The binder covers a largely hydrophobic, mostly helical surface on an HTH arsR-type domain-containing protein from unclassified Candidatus Micrarchaeota. Leucines, isoleucines and phenylalanines fill much of this patch, with charged residues and a short strand at its edges. Every structure here, and every verdict on binding, comes from computation and not from experiment.

Target sequence: MFHMVKLSELLGKKSTLLLLEYFTANPTKKSYLAKLANEIKLSKVSIINALRSLKNSKFLLEERIGRTTLYSLNNANPAARHLKILFSISRIMEYFEDFEGFSGEIYLYGSAARGENDEKSDIDILAIADKKGEIKPLLEKIEDEGLNILFLTQFEYSGLYRKDRALYERIEKDKIRLV

Starting binder, a 75-residue minibinder: SRSAELLEYAFEVLDARAKRIPDKTERERLLRELFFVAAFLAGDSPEDFDDENESDPEALFRAALRRLRLRRRRR

Computed backbone of the complex, before any changes:
Amino acid sequence: MFHMVKLSELLGKKSTLLLLEYFTANPTKKSYLAKLANEIKLSKVSIINALRSLKNSKFLLEERIGRTTLYSLNNANPAARHLKILFSISRIMEYFEDFEGFSGEIYLYGSAARGENDEKSDIDILAIADKKGEIKPLLEKIEDEGLNILFLTQFEYSGLYRKDRALYERIEKDKIRLV
Amino acid sequence: SRSAELLEYAFEVLDARAKRIPDKTERERLLRELFFVAAFLAGDSPEDFDDENESDPEALFRAALRRLRLRRRRR
């Protein structure tokens, strides 16, 4: 049995969260109210206040072209960059939440780790594990085409310093440890 | 919801990363930015945290995360 007040709070935050997920996944797109309602499967009435709040808080930009109002992610706002990183981590962790006793390491790197990814970017993941049996079943189950997983042993990762210094240094600079 | 739970985990990851930043100015700027995002998602304004120890950006961010967690758990 649901409490109506609680459900109302969830629905309100649900609209805001779904819009943020949409725009952080589509940071170069401009979209209008009716299209957004269709994309996130909510009514126009349920999202119009969330759009206004996101615009007022500078997460979204509003632009009028003719009689149509277009919304887009405000990529200049540092908060938008953090939201991209948060949602990238969230998307990755859907696949790794079942790893108990895992002795390896999982890192986010690349543009997604900097919050600079767009809808054409893969989300770059480094998995370091010396025993392929620890992570191989997970890699075989990942059906998310937007995830790009670089799986290395510790020896292979250390060797990357000599094989591709630029990539190694970028990974070391960008990486965010997830596991 | 599932999305909210994963988002909380992502905030915890970024909090841990921020604590490892050696430059105090950069660390405090990041924590203030994360506070703004967490407070907004919790349905609060930054002014609702005036009774917290607002001079410390880390304390503000943790207070916002605490409120976000409490709303998810329903109390």

The binder's first helix lies along target Ile85, Leu86, Ile89 and Met93. Its second runs from target His82 toward Phe59 and Thr16. Each round is compared with the template, the best design so far, beginning with this one.

Round 1 makes the replacements A10S, L14K and E33L. What they do, basically, is cut predicted binding sharply. In the template, binder Ala10 and Leu14 sit against target Leu86 and Ile89, while binder Glu33 hydrogen-bonds to target His82. The variant has no reliable pose. A hydroxyl and a charge facing that greasy patch are plausible liabilities, though the three effects cannot be separated.

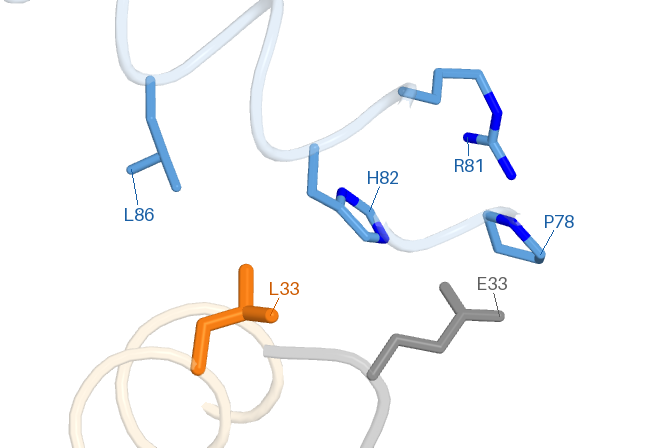
E33L near target Pro78, Arg81, His82 and Leu86, with the variant laid onto the earlier pose, the old side chain gray, the new one orange and target residues blue. The close-ups each come from a single predicted structure, whose polar contacts are dashed; the text counts only contacts that most of the models share.

Round 2 tries R2H and A10M in the first helix. This variant is predicted to be a weaker binder than the template. Binder Arg2 has a salt bridge to target Glu97, which histidine does not replace. Binder Met10 touches target Leu86 and Ile89 as alanine does, but the pose shifts, and binder Leu6 and Tyr9 leave target Met93. The lost charge pair may matter, or the longer methionine may push the helix out of place.

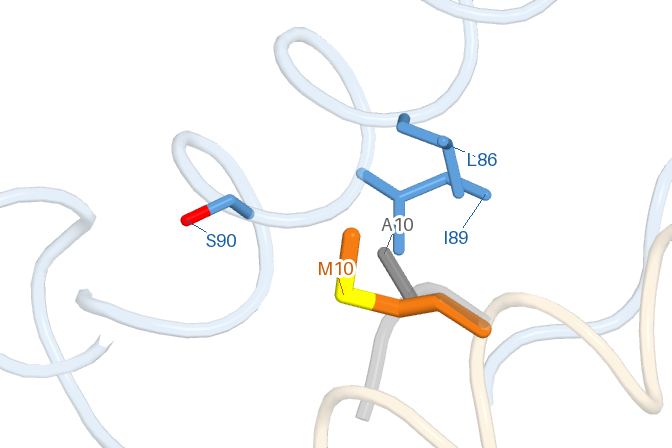
A10M beside target Leu86, Ile89 and Ser90.

Round 3 combines R2E, L6F and F11L. Applied to the template, they disfavor binding in the prediction. Binder Phe6 keeps leucine's contacts with target Ser90, Met93 and Glu94 and adds Glu97. Binder Leu11 stays on target Leu86, although binder Val13 loses target Ile89. The likeliest cost is at binder position 2, where an acid replaces the salt-bridge partner of target Glu97 and makes no lasting contact.

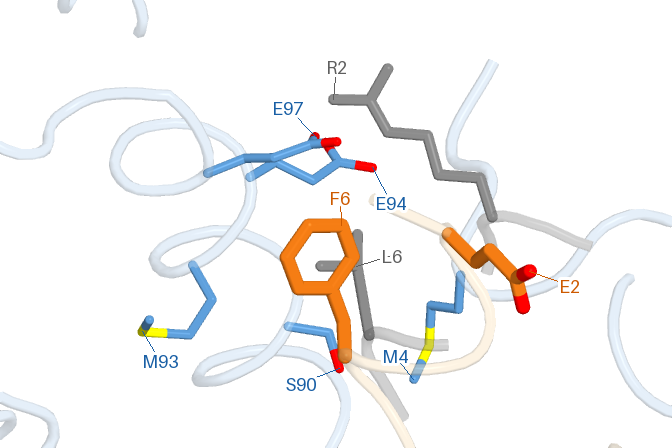
L6F and R2E with target Met4, Ser90, Met93, Glu94 and Glu97.

Round 4 pairs R17M with R74E. Their effect is a large drop in predicted binding. Binder Arg17, in the first helix, rests on Ile176 in the target's strand, while binder Arg74 in the tail has no consistent partner. The variant cannot be placed with confidence. Both replacements remove positive charge, but the contacts do not explain so large a loss.

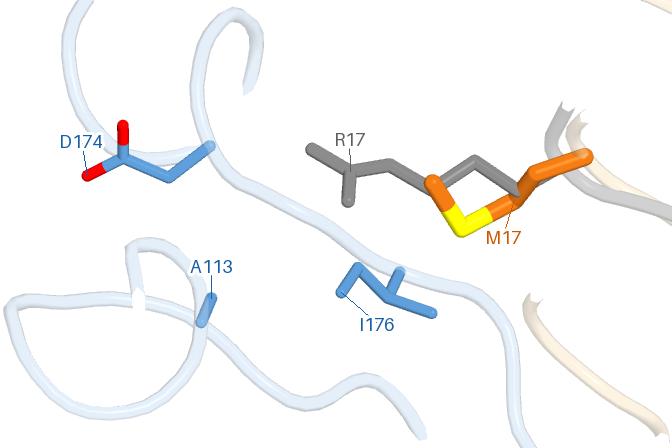
R17M near target Ala113, Asp174 and Ile176, with the variant laid onto the earlier pose.

Round 5 tests E33K and F40L in the second helix. The variant is expected to be a far weaker binder than the template, and its pose is uncertain. Binder Phe40 originally lies among target Thr16, Leu54, Ser57 and Phe59, and leucine offers less surface there. Lysine at binder position 33 puts positive charge beside target His82 and near Arg81, which could be repulsive. Neither replacement is tested alone.

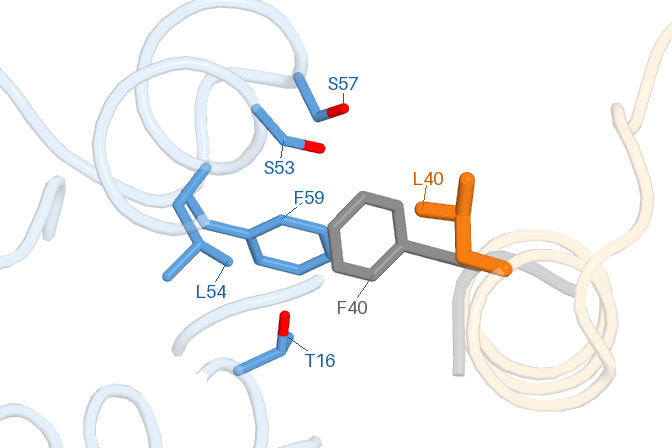
F40L near target Thr16, Ser53, Leu54, Ser57 and Phe59, with the variant laid onto the earlier pose.

Round 6 introduces A16R and A42G. Applied to the template, they favor predicted binding. Binder Ala16 in the first helix has no regular contact, whereas arginine just reaches target Arg177 and Leu178. At the end of the second helix, binder Ala42 grazes target Lys13 and glycine does not. Such faint contacts leave the gain unexplained. Both replacements pass into the template.

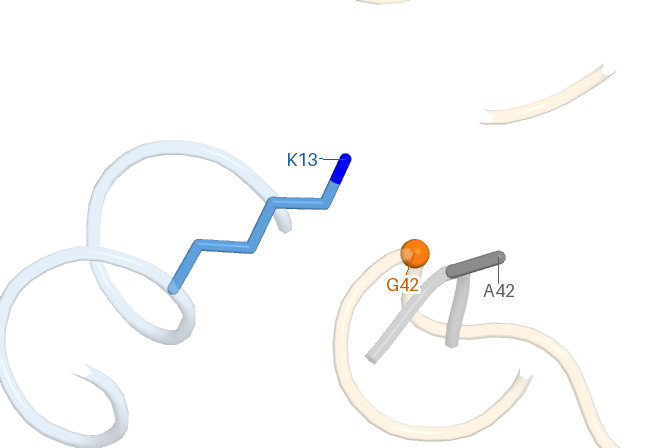
A42G beside target Lys13.

Round 7 brings together L6F, R74L and R75L. What they do, basically, is leave predicted binding about where it is. Binder Phe6 again extends to target Glu97 and now adds a backbone hydrogen bond to target Ser90. In the previously unengaged tail, binder Leu74 brushes target His3 and binder Leu75 meets target Leu10. The extra contact brings no clear benefit, so the template stays, though position 6 appears to have room for a ring.

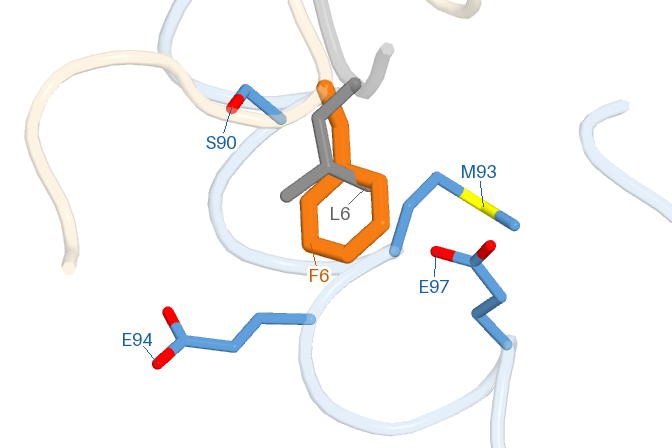
L6F with target Ser90, Met93, Glu94 and Glu97.

Round 8 makes F11Q and L34Y. The resulting variant is a much weaker binder than the template in the model. Binder Phe11 covers target Leu86, and binder Leu34 lies against target His82. No dependable pose emerges after the change. Glutamine may be too polar for the leucine it faces, and tyrosine may be too bulky where the binder's two helices meet the target.

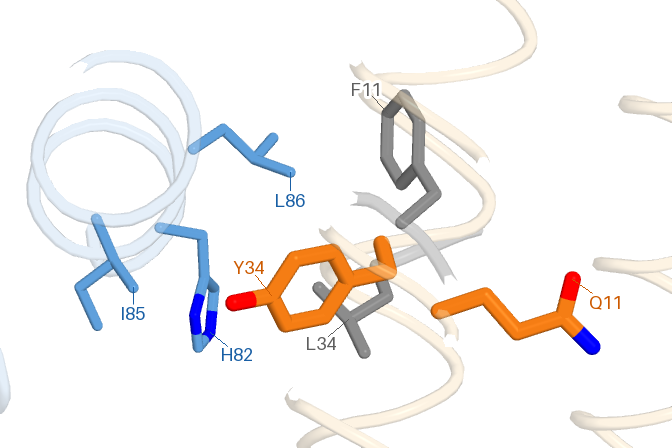
L34Y and F11Q near target His82, Ile85 and Leu86, with the variant laid onto the earlier pose.

Round 9 tries R17W, F40M and L41F. Applied to the template, they strongly disfavor modelled binding. In this template, binder Arg17 lies on target Ile176 and hydrogen-bonds to the backbones of target Ala113 and Asp174. Binder Phe40 fills its site by target Phe59, and binder Leu41 skims target Lys13, Leu17 and Leu20. The variant has no trustworthy pose. Crowding by the two new rings is one possible cause, and tryptophan cannot reproduce arginine's hydrogen bonding.

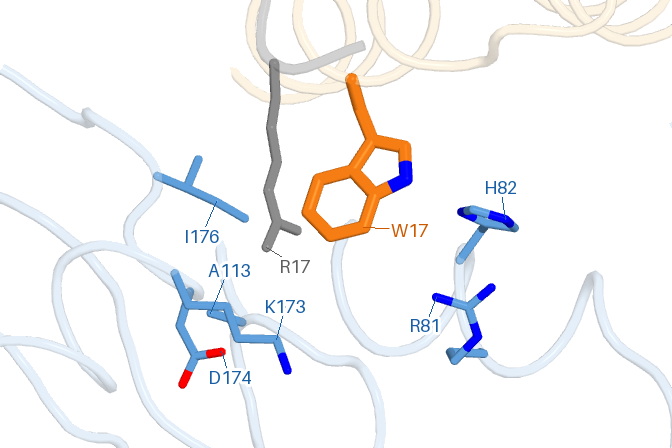
R17W with target Arg81, His82, Ala113, Lys173, Asp174 and Ile176.

Round 10 combines F11L, F40Y and G43M. What they do is greatly reduce predicted binding. Binder Leu11 keeps target Leu86, but the pose moves. Binder Tyr40 leaves phenylalanine's site for target Leu11, Lys14 and Leu17. Binder Met43, replacing a loop glycine that grazes target Glu9 and Lys13, also settles on target Leu11. The tyrosine hydroxyl may fit the old site poorly, or methionine may draw this end of the binder away.

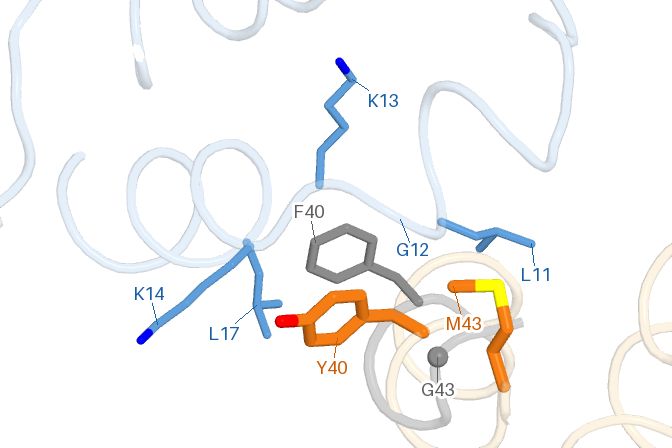
F40Y and G43M with target Leu11, Gly12, Lys13, Lys14 and Leu17, with the old binder laid onto the new pose.

Round 11 tests R17E and V37A. This variant is computed to be a weaker binder than the template. Binder Glu17 still touches target Ile176, but it cannot donate arginine's hydrogen bonds and brings an acid near target Asp174. In the second helix, binder Ala37 retains valine's contact with target Leu83 but not Ala79. The pose shifts and binder Phe40 loses target Thr16. The reversed charge and the thinner packing could each contribute.

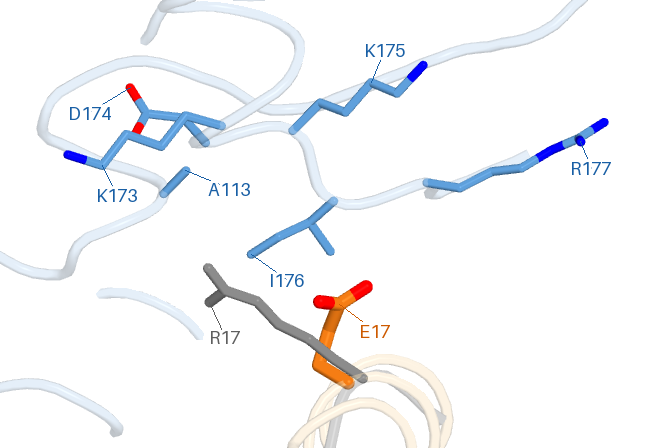
R17E with target Ala113, Lys173, Asp174, Lys175, Ile176 and Arg177.

Round 12 makes K19E, F40L and D56S. Applied to the template, they improve predicted binding. Binder positions 19 and 56 have no stable target contact before or after. Binder Leu40 keeps target Phe59 and gains Leu20, giving up Thr16, Leu54 and Ser57. As the pose adjusts, binder Ser3 hydrogen-bonds to target Glu9 and the Lys6 backbone, and binder Arg29 moves away from the like charge of target Arg81. The smaller leucine may allow a better seating, though the credit is shared. Its success here also points toward E33K as the problem in round 5. All three replacements are carried forward.

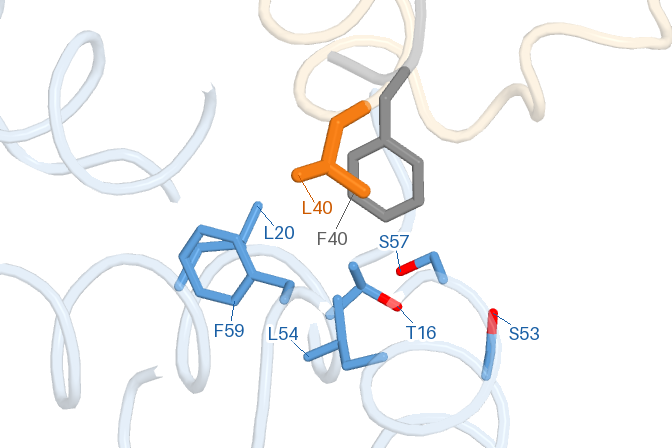
F40L with target Thr16, Leu20, Ser53, Leu54, Ser57 and Phe59.

Round 13 introduces F11L, R17H and E33A. What they do, basically, is boost predicted binding. Binder Leu11 and His17 keep their predecessors' contacts with target Leu86 and Ile176. Binder Ala33 gives up glutamate's hydrogen bond to target His82 and lies against target Leu83. The pose shifts again: binder Ser3 loses its recent hydrogen bonds, while binder Leu7 and Ala10 close on target Ser90. Three smaller side chains may let the helices sit closer. Since F11L also appears in two weaker variants, its own contribution is unclear. This design becomes the template.

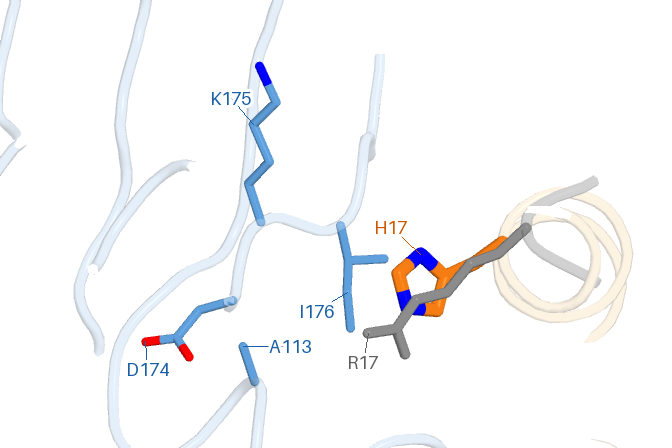
R17H with target Ala113, Asp174, Lys175 and Ile176.

Round 14 tries Y9F, E26K and D44L. The variant is predicted to be a weaker binder than the template. Binder Phe9 stays on target Met93 but lacks the hydroxyl that bonds to the target's Leu178 backbone. Binder Glu26, in the second helix, has a salt bridge to target Arg81 and a hydrogen bond to His82, whereas lysine only brushes His82. Binder Leu44 loses aspartate's faint contact with target Lys13. A few new packing contacts elsewhere apparently fail to offset the lost polar ones.

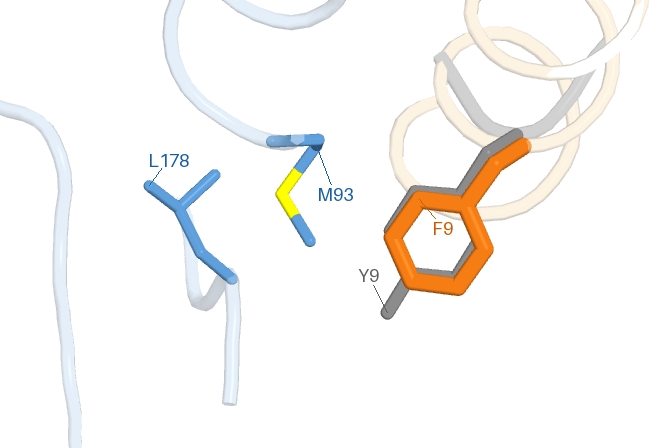
Y9F beside target Met93 and Leu178.

Round 15 combines S3L, L14F and L41Y. Applied to the template, they heavily disfavor predicted binding. Binder Leu14 nests among target Ile85, Leu86, Ile89 and Ile176, binder Leu41 lies on target Leu17, and binder Ser3 only grazes target Ser90. The variant yields no convincing pose. All three side chains grow, and a ring in the enclosed site at position 14 is a reasonable suspect, as is the one at 41.

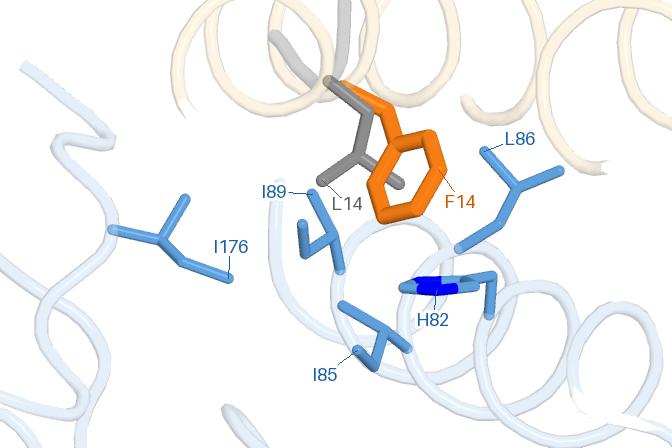
L14F with target His82, Ile85, Leu86, Ile89 and Ile176.

The best design overall is the one from round 13, carrying F11L, A16R, R17H, K19E, E33A, F40L, A42G and D56S. It is predicted to bind far better than the start, with a confidently modelled interface.

Final sequence: SRSAELLEYALEVLDRHAERIPDKTERERLLRALFFVAALLGGDSPEDFDDENESSPEALFRAALRRLRLRRRRR

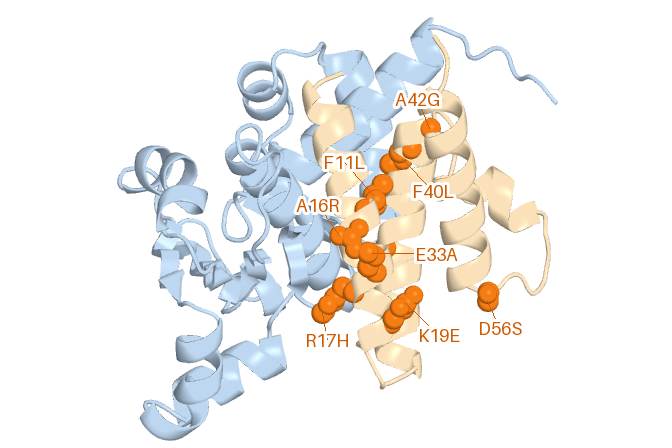
The final complex, with the target pale blue, the binder pale orange and side chains that differ from the start as orange spheres.

The predictions favor compact hydrophobic side chains over the target's Ile85, Leu86, Phe87 and Ile89: leucines at binder positions 7, 11, 14 and 34, valines at 13 and 37, and alanine at 10. Further along, they favor binder Ala33 on target Leu83, binder Phe36 by target Leu54 and Phe59, and binder Leu40 and Leu41 on target Leu17. Around the rim, the preferred partners are binder Arg2 for target Glu97, binder Glu26 for target Arg81 and His82, binder Tyr9 for the target's Leu178 backbone, and binder His17, or earlier Arg17, on target Ile176.

The features to avoid, each seen only alongside other replacements, are polar groups at binder positions 10, 11 and 14, added bulk at 10, 14, 34 and 41, tyrosine at 40, and charge reversals at 2, 17, 26 and 33. On this surface the predictions reward a close fit with the rim's polar pairings intact, and larger side chains bring no clear gain.